Designing a minibinder against a Sporichthya DUF3806 domain-containing protein

This site posed a problem of mixed chemistry. Its helices offered leucine, methionine, alanine and aromatic side chains, interspersed with arginines and acidic residues, so a binder had to cover nonpolar surface while accommodating charges of both signs. The target was a DUF3806 domain-containing protein from Sporichthya, possibly represented here by a single domain. All structures and binding effects below were computed, and none is an experimental finding.

Target sequence: MRAFTRGLFRQAPSEADTADAMRALAEVFMRGAEGFAWDGADVARLDEVCDQYLIPGQRTMSTRQALSARMGAYVGELLVRNAGGRWVYDEACRSAAVELPSGHRVFPAERVAQRIAVGHHYSVAEFYRATLAGDLLSYPHRQAG

Starting binder, a 63-residue design with three helices: MPFFKSLLRLLNDGSLSDFEVARIFYFELRRIFEEIRRRRGDKNPDGFDPFLEIFNFDPDDLQ

Predicted complex (target, then binder):
Amino acid sequence: MRAFTRGLFRQAPSEADTADAMRALAEVFMRGAEGFAWDGADVARLDEVCDQYLIPGQRTMSTRQALSARMGAYVGELLVRNAGGRWVYDEACRSAAVELPSGHRVFPAERVAQRIAVGHHYSVAEFYRATLAGDLLSYPHRQAG
Amino acid sequence: MPFFKSLLRLLNDGSLSDFEVARIFYFELRRIFEEIRRRRGDKNPDGFDPFLEIFNFDPDDLQ
């Protein structure tokens, strides 16, 4: 059997479905990751988790994807709460994004995936700080695609 | 439900494989989506799950 059925499901998830799923996943992360609050200061602790447990090159794609989905949901939900963002499904990237009030879209799960796969050059805390400050307009790397 | 850091510790000491952890996370995702559908009153699961598109996760990759 083919491993993919994408051709059968062409409709994108609605904004409401995307927000519900990402919020639920962020809440599951929070329940399982003791010591994390709904506080942007805790984003740096994700970099610490990566440093301590997730050395680049050790995890399969499926495991990295599963981990980045959870951590990315947490970061994205913080952007919703603290930066006025909203969850959207980005059809071009086929993934959930946070759209900021400026209209700019960021991809927290992808950033965490890069942090896990590559290392501290892709700091999650720096991504969060830069997004809050609007500095991503100076570094348009993912949207150029 | 396993604690996140506990799963990472078990991965690192070899008690769980990457495959086992990916399956644990996949079934957790399915339970989350079933709960969302239950709250909405959606009772027609025809095997299609639009939420899998959000996470871009193919359960067949675990077989």
């Amino acid at each position: 059997m083919r491993a993919f059925t994408r051709g059968l499901f062409r409709q994108a998830p609605s904004e409401a479905d995307t927000a519900d799923a990402m919020r639920a996943l962020a809440e599951v992360f929070m329940r399982g990751a003791e010591g994390f609050a709904w506080d942007g200061a805790d984003v740096a602790r994700l970099d610490e988790v990566c440093d301590q447990y997730l050395i680049p090159g050790q995890r399969t794609m499926s495991t990295r994807q599963a981990l980045s989905a959870r951590m990315g949901a947490y970061v994205g939900e913080l952007l919703v709460r603290n930066a006025g963002g909203r969850w959207v499904y980005d059809e071009a990237c086929r993934s959930a994004a946070v759209e900021l009030p400026s209209g700019h879209r960021v991809f927290p799960a992808e950033r965490v995936a890069q942090r896990i796969a590559v290392g501290h050059h892709y700091s999650v805390a720096e991504f969060y700080r830069a997004t809050l400050a609007g500095d991503l307009l100076s570094y348009p790397h993912r949207q150029a695609g | 439900m396993p604690f996140f850091k506990s799963l990472l510790r078990l991965l690192n000491d070899g008690s769980l494989s990457d495959f086992e952890v990916a399956r644990i996370f996949y079934f957790e995702l399915r339970r989350i989506f079933e709960e969302i559908r239950r709250r909405r009153g959606d009772k027609n699961p025809d095997g299609f799950d639009p939420f899998l598109e959000i996470f871009n996760f193919d359960p067949d990759d675990l077989q």

Each variant carried several swaps in the binder and was compared with the working design, the best one found up to that point.

Variant 1. With p.Phe4Tyr, p.Leu29Val and p.Phe51Met, predicted affinity fell. Binder Phe4, in the first helix, had nestled against target Phe29, Ala33, Leu67 and Met71, while binder Leu29 met target Leu25 and binder Phe51 met target Asp17 and Ala21. The variant could not be placed reliably. A hydroxyl in nonpolar surroundings or the loss of bulk at the other positions may have been responsible.

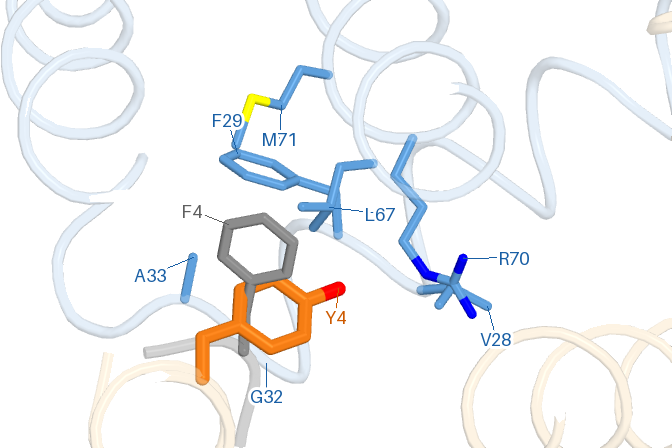
The p.Phe4Tyr swap near target Phe29, Ala33, Leu67 and Met71, with the old side chain gray, the new one orange and target residues blue, as in all close-ups. These views use one predicted model apiece and draw its polar contacts as dashes; the description keeps to bonds found in a majority of the models.

Variant 2. Combining p.Lys5Asp and p.Phe25Gln lowered predicted affinity. Binder Lys5 had sat near the like-charged target Arg45. Binder Phe25, in the second helix, had rested on target Ala66, Leu67 and Arg70, a surface that polar glutamine would probably cover less well. No dependable binding geometry emerged to separate the two effects.

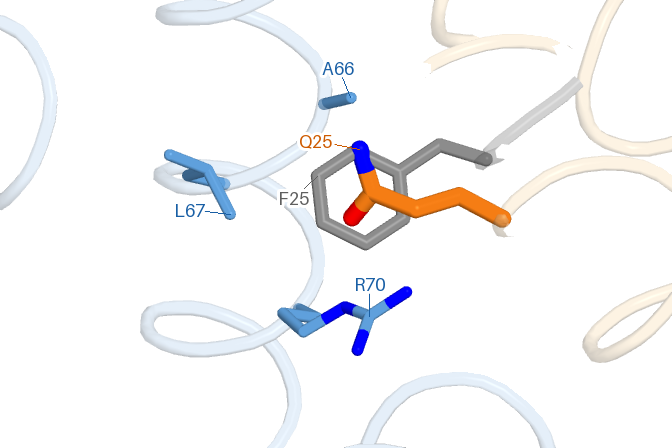
The p.Phe25Gln swap beside target Ala66, Leu67 and Arg70.

Variant 3. The swaps p.Phe3Ser, p.Phe25His and p.Glu28Ala brought a large fall in predicted affinity. Binder Phe3 had touched target Glu34, and binder Glu28 had formed a salt bridge with target Arg70. Alanine could not keep that bridge, and histidine offered a smaller, more polar ring at position 25. The binder's placement became uncertain.

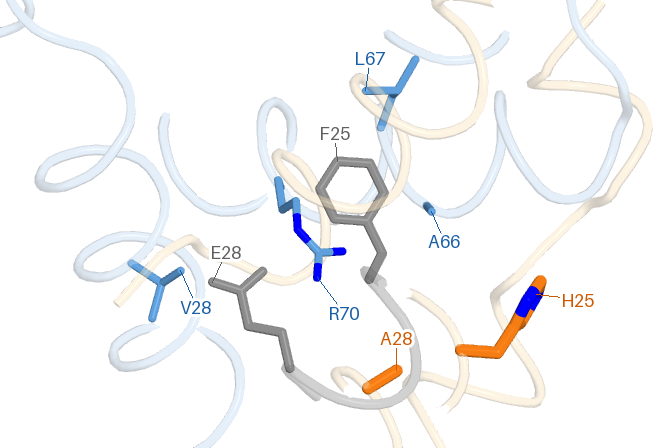
The p.Phe25His and p.Glu28Ala swaps, overlaid on the earlier pose, with target Val28, Ala66, Leu67 and Arg70.

Variant 4. After p.Asn12Met and p.Asp18Tyr, predicted affinity fell sharply. Binder Asn12 had hydrogen-bonded to the backbone of target Tyr53. Binder Asp18 had paired with target Arg59 and hydrogen-bonded to target Thr60 and Thr63. The larger, neutral replacements seemed poorly suited to these polar roles, although the modelled complex was too uncertain to confirm it.

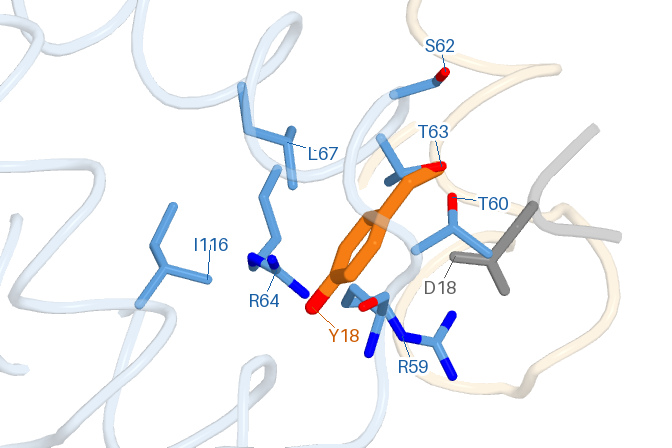
The p.Asp18Tyr swap, overlaid on the earlier pose, near target Arg59, Thr60 and Thr63.

Variant 5. Pairing p.Lys5Asp with p.Val21Ile raised predicted affinity. Binder Asp5 no longer placed a positive charge near target Arg45, and it hydrogen-bonded to the backbone of target Gly32 and Glu34, despite the latter's negative charge. Binder Ile21 just reached target Thr63, where valine had made no lasting contact. Binder Asn12 lost its hydrogen bond. Charge relief was a plausible but unisolated cause, and the result cast suspicion on Gln25 in variant 2. This became the working design.

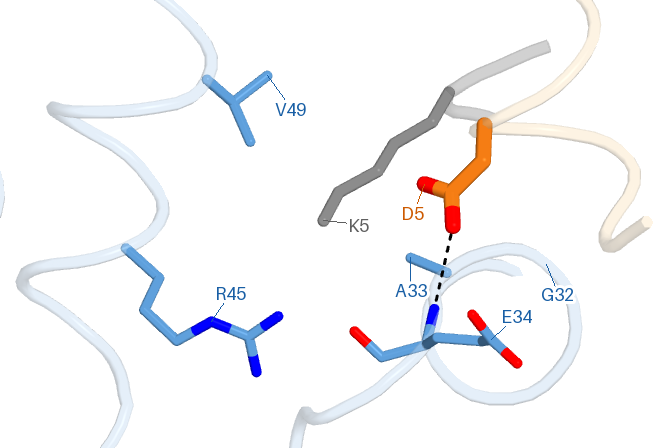
The p.Lys5Asp swap among target Gly32, Ala33, Glu34 and Arg45.

Variant 6. With p.Leu11Ile, p.Asn12Ala and p.Phe25Gln, predicted affinity fell a long way. Binder Leu11 had leaned on target Arg59 and binder Asn12 on target Tyr53. No convincing complex formed. The isoleucine swap preserved nonpolar character, so the shortened side chain at 12 and the missing ring at 25 were likelier causes.

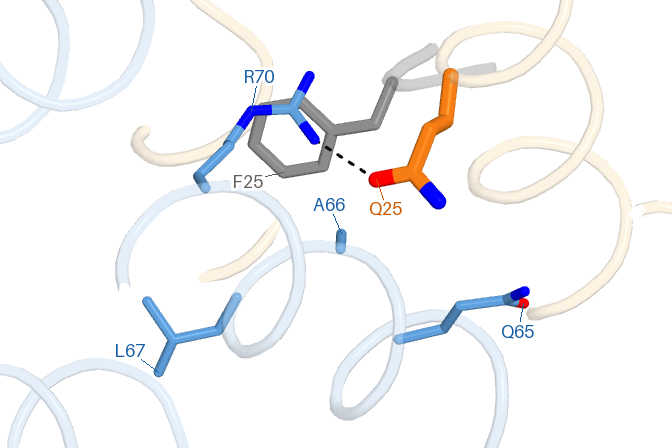
The p.Phe25Gln swap with target Gln65, Ala66, Leu67 and Arg70.

Variant 7. Introducing p.Pro2Ala, p.Asp46Pro and p.Ile54Leu made predicted affinity fall. Binder Leu54, in the third helix, kept isoleucine's contacts with target Pro13 and Thr18 and added a backbone hydrogen bond to target Ala96. Binder Ala2 stayed on target Gly32, and loop position 46 remained without a stable partner. Binder Asp5 lost its bond to target Gly32, but binder Phe3 gained one, so the contacts did not explain the decline.

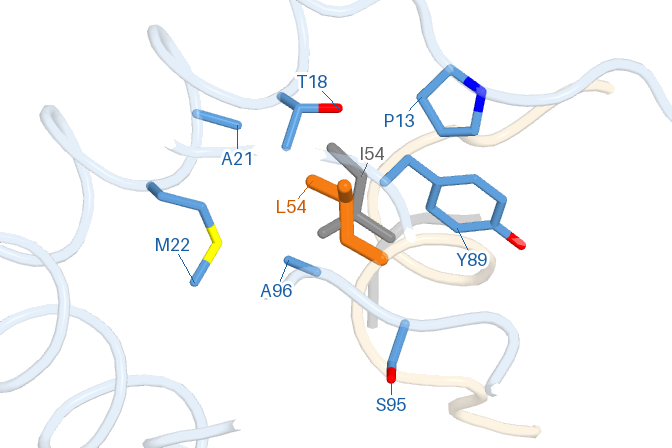
The p.Ile54Leu swap near target Pro13, Thr18 and Ala96.

Variant 8. For p.Phe25Gln with p.Glu53Arg, the fall in predicted affinity was steep. Binder Glu53, in the third helix, had touched target Pro13 and formed a salt bridge with target Arg94. The variant reversed that charge while removing the ring at 25, and without a trustworthy pose the two effects could not be told apart.

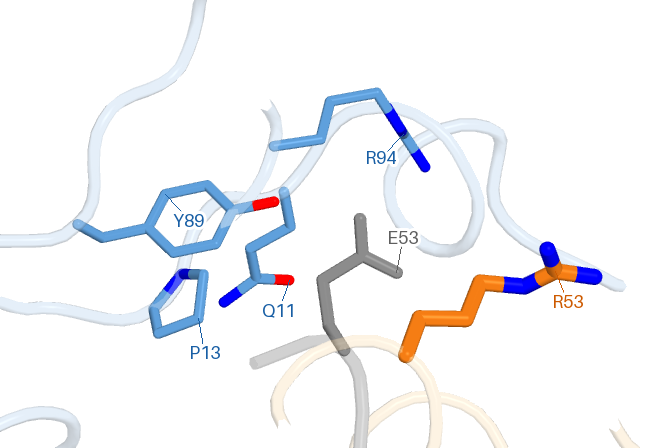
The p.Glu53Arg swap, overlaid on the earlier pose, near target Gln11, Pro13, Tyr89 and Arg94.

Variant 9. Together, p.Asn12Ala and p.Phe25Gln sent predicted affinity far down. This was variant 6 without the swap at 11, and its position on the target was again unresolved. Weakening the binder's contacts with target Tyr53 and the Ala66 to Arg70 stretch was apparently enough for a large loss.

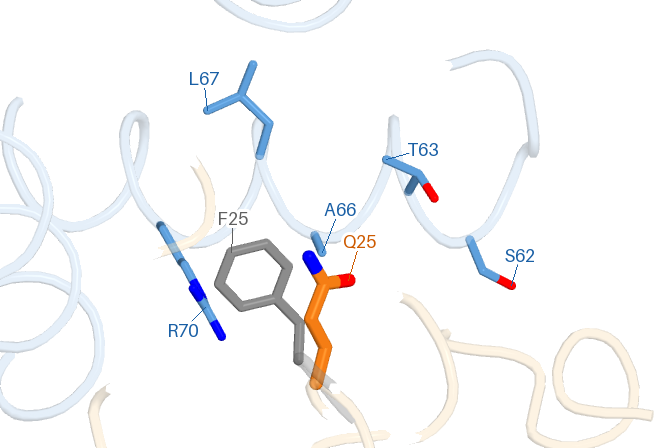
The p.Phe25Gln swap near target Thr63, Ala66, Leu67 and Arg70.

Variant 10. The combination of p.Phe25Gln and p.Glu28Ala cut predicted affinity heavily. These binder residues lay about a helical turn apart and had both engaged target Arg70, one through packing and the other through charge. Losing the ring and the carboxylate together may explain why no clear arrangement was found.

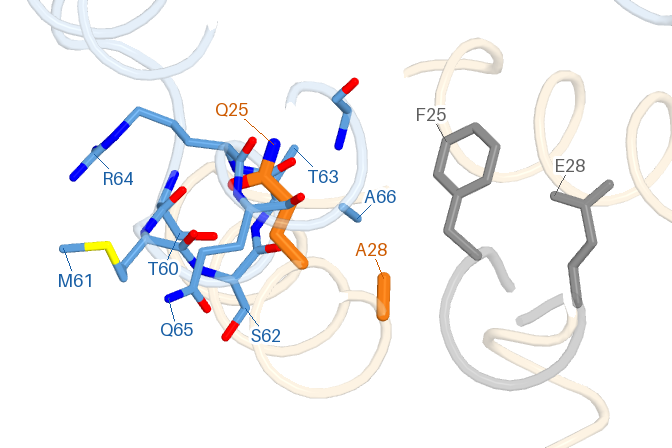
The p.Phe25Gln and p.Glu28Ala swaps, overlaid on the earlier pose, with target residues Thr60 to Leu67.

Variant 11. Under p.Phe3Thr and p.Phe25Gln, predicted affinity again fell greatly. Binder Phe3, in the N-terminal loop, had only grazed target Gly32 in the working design. With so little contact at stake there, the swap at 25 was the likelier reason that the binder found no definite seat.

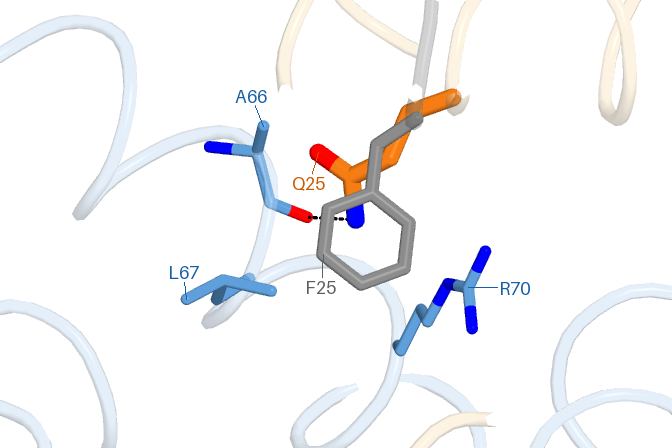
The p.Phe25Gln swap facing target Ala66, Leu67 and Arg70.

Variant 12. With p.Pro2Ile, p.Phe25Glu and p.Glu53Arg came a fall in predicted affinity. Binder Glu25 touched target Ala66 and formed a salt bridge with target Arg70, but lost target Leu67. Binder Arg53 lay against target Tyr89, near the like-charged target Arg94, and binder Ile2 made a backbone hydrogen bond to target Arg70. The new salt bridge may have helped preserve a defined pose, which the glutamine variants had lacked.

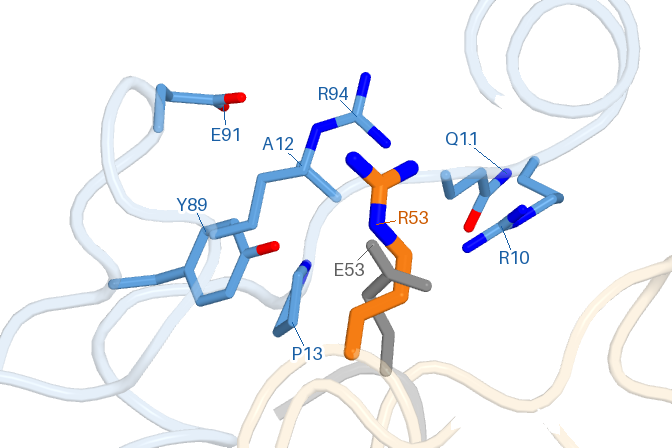
The p.Glu53Arg swap near target Pro13, Tyr89 and Arg94.

Variant 13. Swapping in p.Phe25Gln and p.Ile32Val produced a deep fall in predicted affinity. Binder Ile32, further along the second helix, had contacted target Val28. Both swaps took nonpolar surface from the same helical face, a plausible reason why the modelled complex was unreliable.

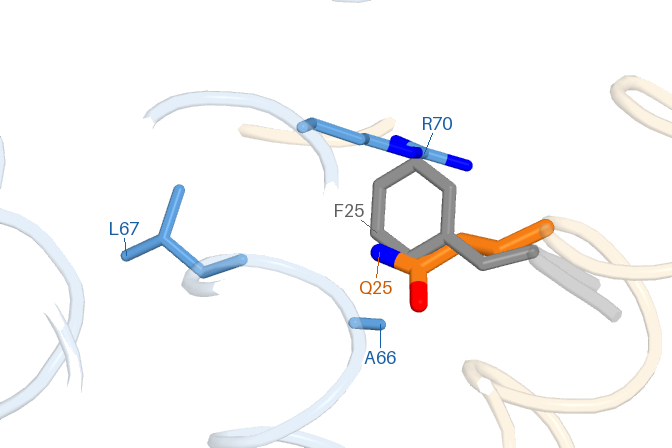
The p.Phe25Gln swap alongside target Ala66, Leu67 and Arg70.

Variant 14. The set p.Pro2Gln, p.Ile32Tyr and p.Phe57Tyr lowered predicted affinity greatly. Binder Pro2 had lain on target Gly32 and Glu34, and binder Phe57 on target Gln65 and Ala66. Every swap added a polar group, and tyrosine at 32 may have been too bulky beside target Val28. The pose was too doubtful to single out a cause.

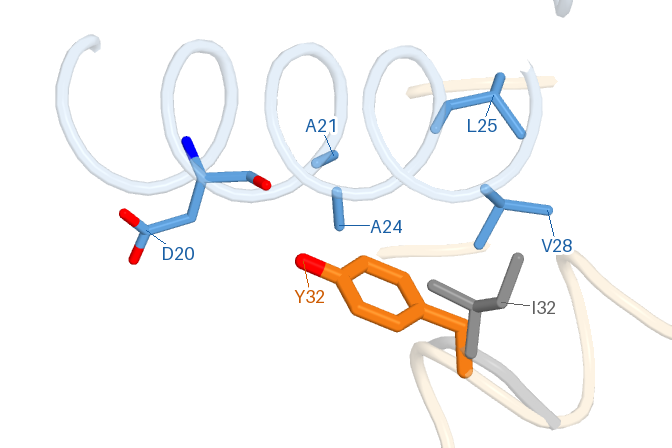
The p.Ile32Tyr swap, overlaid on the earlier pose, near target Ala24, Leu25 and Val28.

Variant 15. With p.Leu11Ile and p.Glu53Arg, predicted affinity rose sharply. Binder Ile11 contacted target Leu67 instead of Arg59, a good nonpolar match. Binder Arg53 traded the bridge with target Arg94 for a hydrogen bond to the backbone of target Gln11. Binder Phe25 also reached target Ala69, while binder Asp18 lost its hold on target Arg59. Neither swap could be credited alone, but both had previously appeared only with Phe25 replaced, which had probably driven those losses. This became the working design.

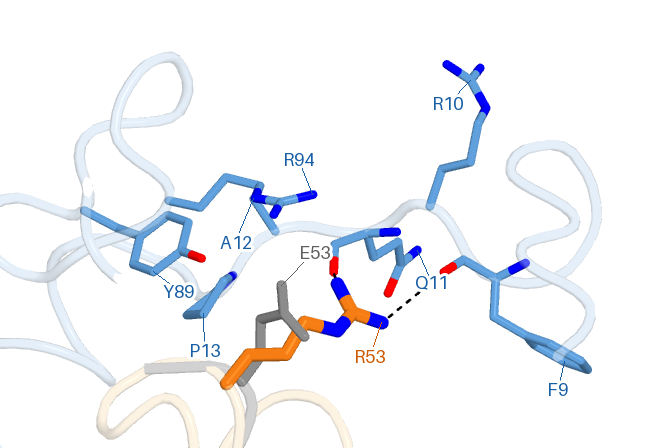
The p.Glu53Arg swap near target Arg10, Gln11, Pro13 and Arg94.

Variant 16. Following p.Phe25Tyr and p.Glu28Asp, predicted affinity fell far below that of the working design. Binder Phe25 had covered target Ala66, Ala69 and Arg70, with binder Glu28 bridging to that arginine. An added hydroxyl or a shorter acid may have spoiled the fit, but there was no credible pose to check.

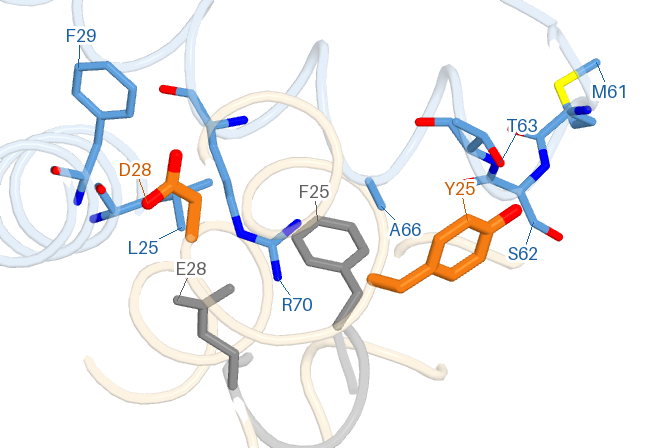
The p.Phe25Tyr and p.Glu28Asp swaps, overlaid on the earlier pose, near target Leu25, Ala66 and Arg70.

Variant 17. The swaps p.Pro2Val, p.Asn12Arg and p.Pro50Thr yielded a rise in predicted affinity. Binder Arg12 lay against target Tyr53, without the backbone hydrogen bond that asparagine had regained. Binder Thr50 sat more firmly on target Pro13 than proline had, while binder Val2 left the interface. Binder Phe25 gained target Leu25. Improved packing may have outweighed the lost contacts, and all three swaps entered the working design.

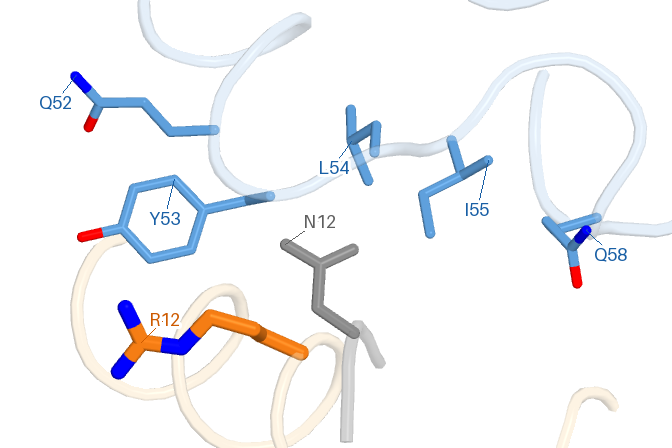
The p.Asn12Arg swap beside target Gln52, Tyr53 and Gln58.

Variant 18. With p.Phe3Thr, p.Arg31Val and p.Ile32Val, predicted affinity fell. Binder Thr3 kept the contact with target Gly32, and position 31 engaged the target neither before nor after. Binder Ile32 had packed against target Ala24 and Leu25, whereas valine only brushed target Ala24 and Val28. Binder Phe25 lost target Leu25 too, suggesting that the second helix sat less snugly.

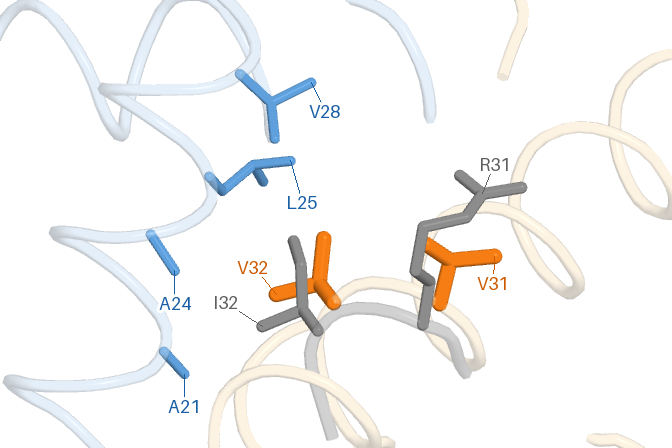
The p.Ile32Val and p.Arg31Val swaps with target Ala21, Ala24, Leu25 and Val28.

Variant 19. Making p.Phe4Leu, p.Leu7Met and p.Arg40Tyr caused a large fall in predicted affinity. Binder Leu4 kept none of phenylalanine's contacts with target Phe29, Ala33, Arg70 and Met71, and neighboring binder Asp5 lost its hydrogen bonds. Binder Met7 still touched target Arg70. Binder Tyr40 could not replace arginine's salt bridges with target Asp17 and Asp20. Either the lost ring or the lost charge could have been costly.

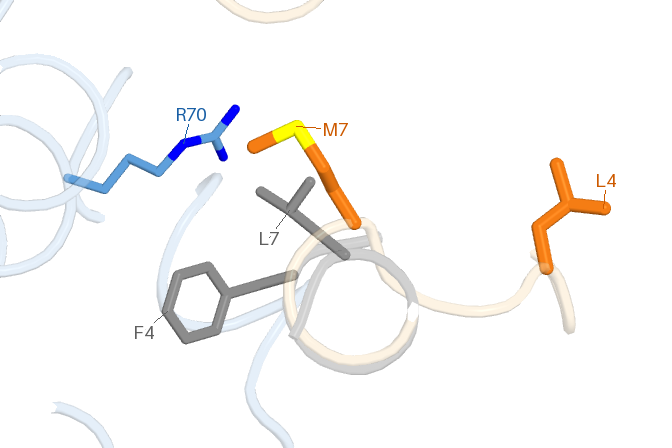
The p.Phe4Leu and p.Leu7Met swaps near target Arg70, with the old binder overlaid on the new pose.

The best design overall was variant 17, which had a confidently modelled interface and a predicted affinity far above that of the start. It carried p.Pro2Val, p.Lys5Asp, p.Leu11Ile, p.Asn12Arg, p.Val21Ile, p.Pro50Thr and p.Glu53Arg.

Final binder sequence: MVFFDSLLRLIRDGSLSDFEIARIFYFELRRIFEEIRRRRGDKNPDGFDTFLRIFNFDPDDLQ

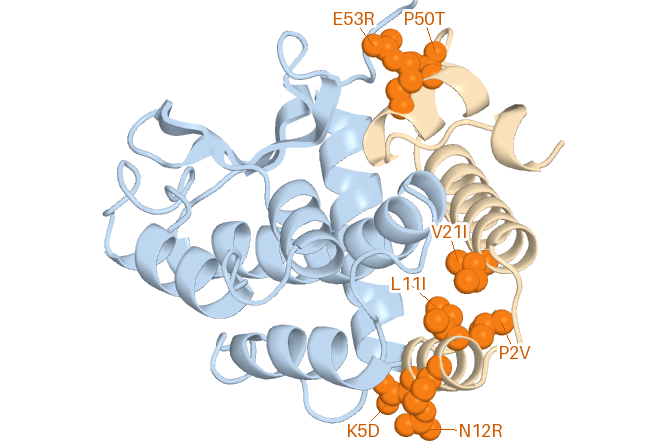
The whole final complex, with the target pale blue, the binder pale orange and side chains that differ from the start shown as orange spheres.

The predictions favored a nonpolar center with phenylalanine at binder position 4, against target Phe29 and Met71, and at 25, against target Leu25, Ala66, Ala69 and Arg70. Aliphatic side chains at binder positions 8, 11, 32 and 54 extended this surface, as did binder Phe51 and Phe55 around target Ala21. Around it, the favored design kept acids at binder positions 18 and 28, facing target Arg59 and Arg70, and arginines at 37 and 40, facing target Asp17 and, for 40, Asp20. Binder Asp5, Arg12 and Arg53 were favored in their respective combinations.

The changes to avoid, judged only from variants with several swaps, were polar replacements for either central phenylalanine, smaller side chains at binder positions 4 and 32, and shortening or neutralizing the charged side chains at 18, 28 and 40. The most consistent signal was at binder Phe25, since every variant that replaced it had lower predicted affinity.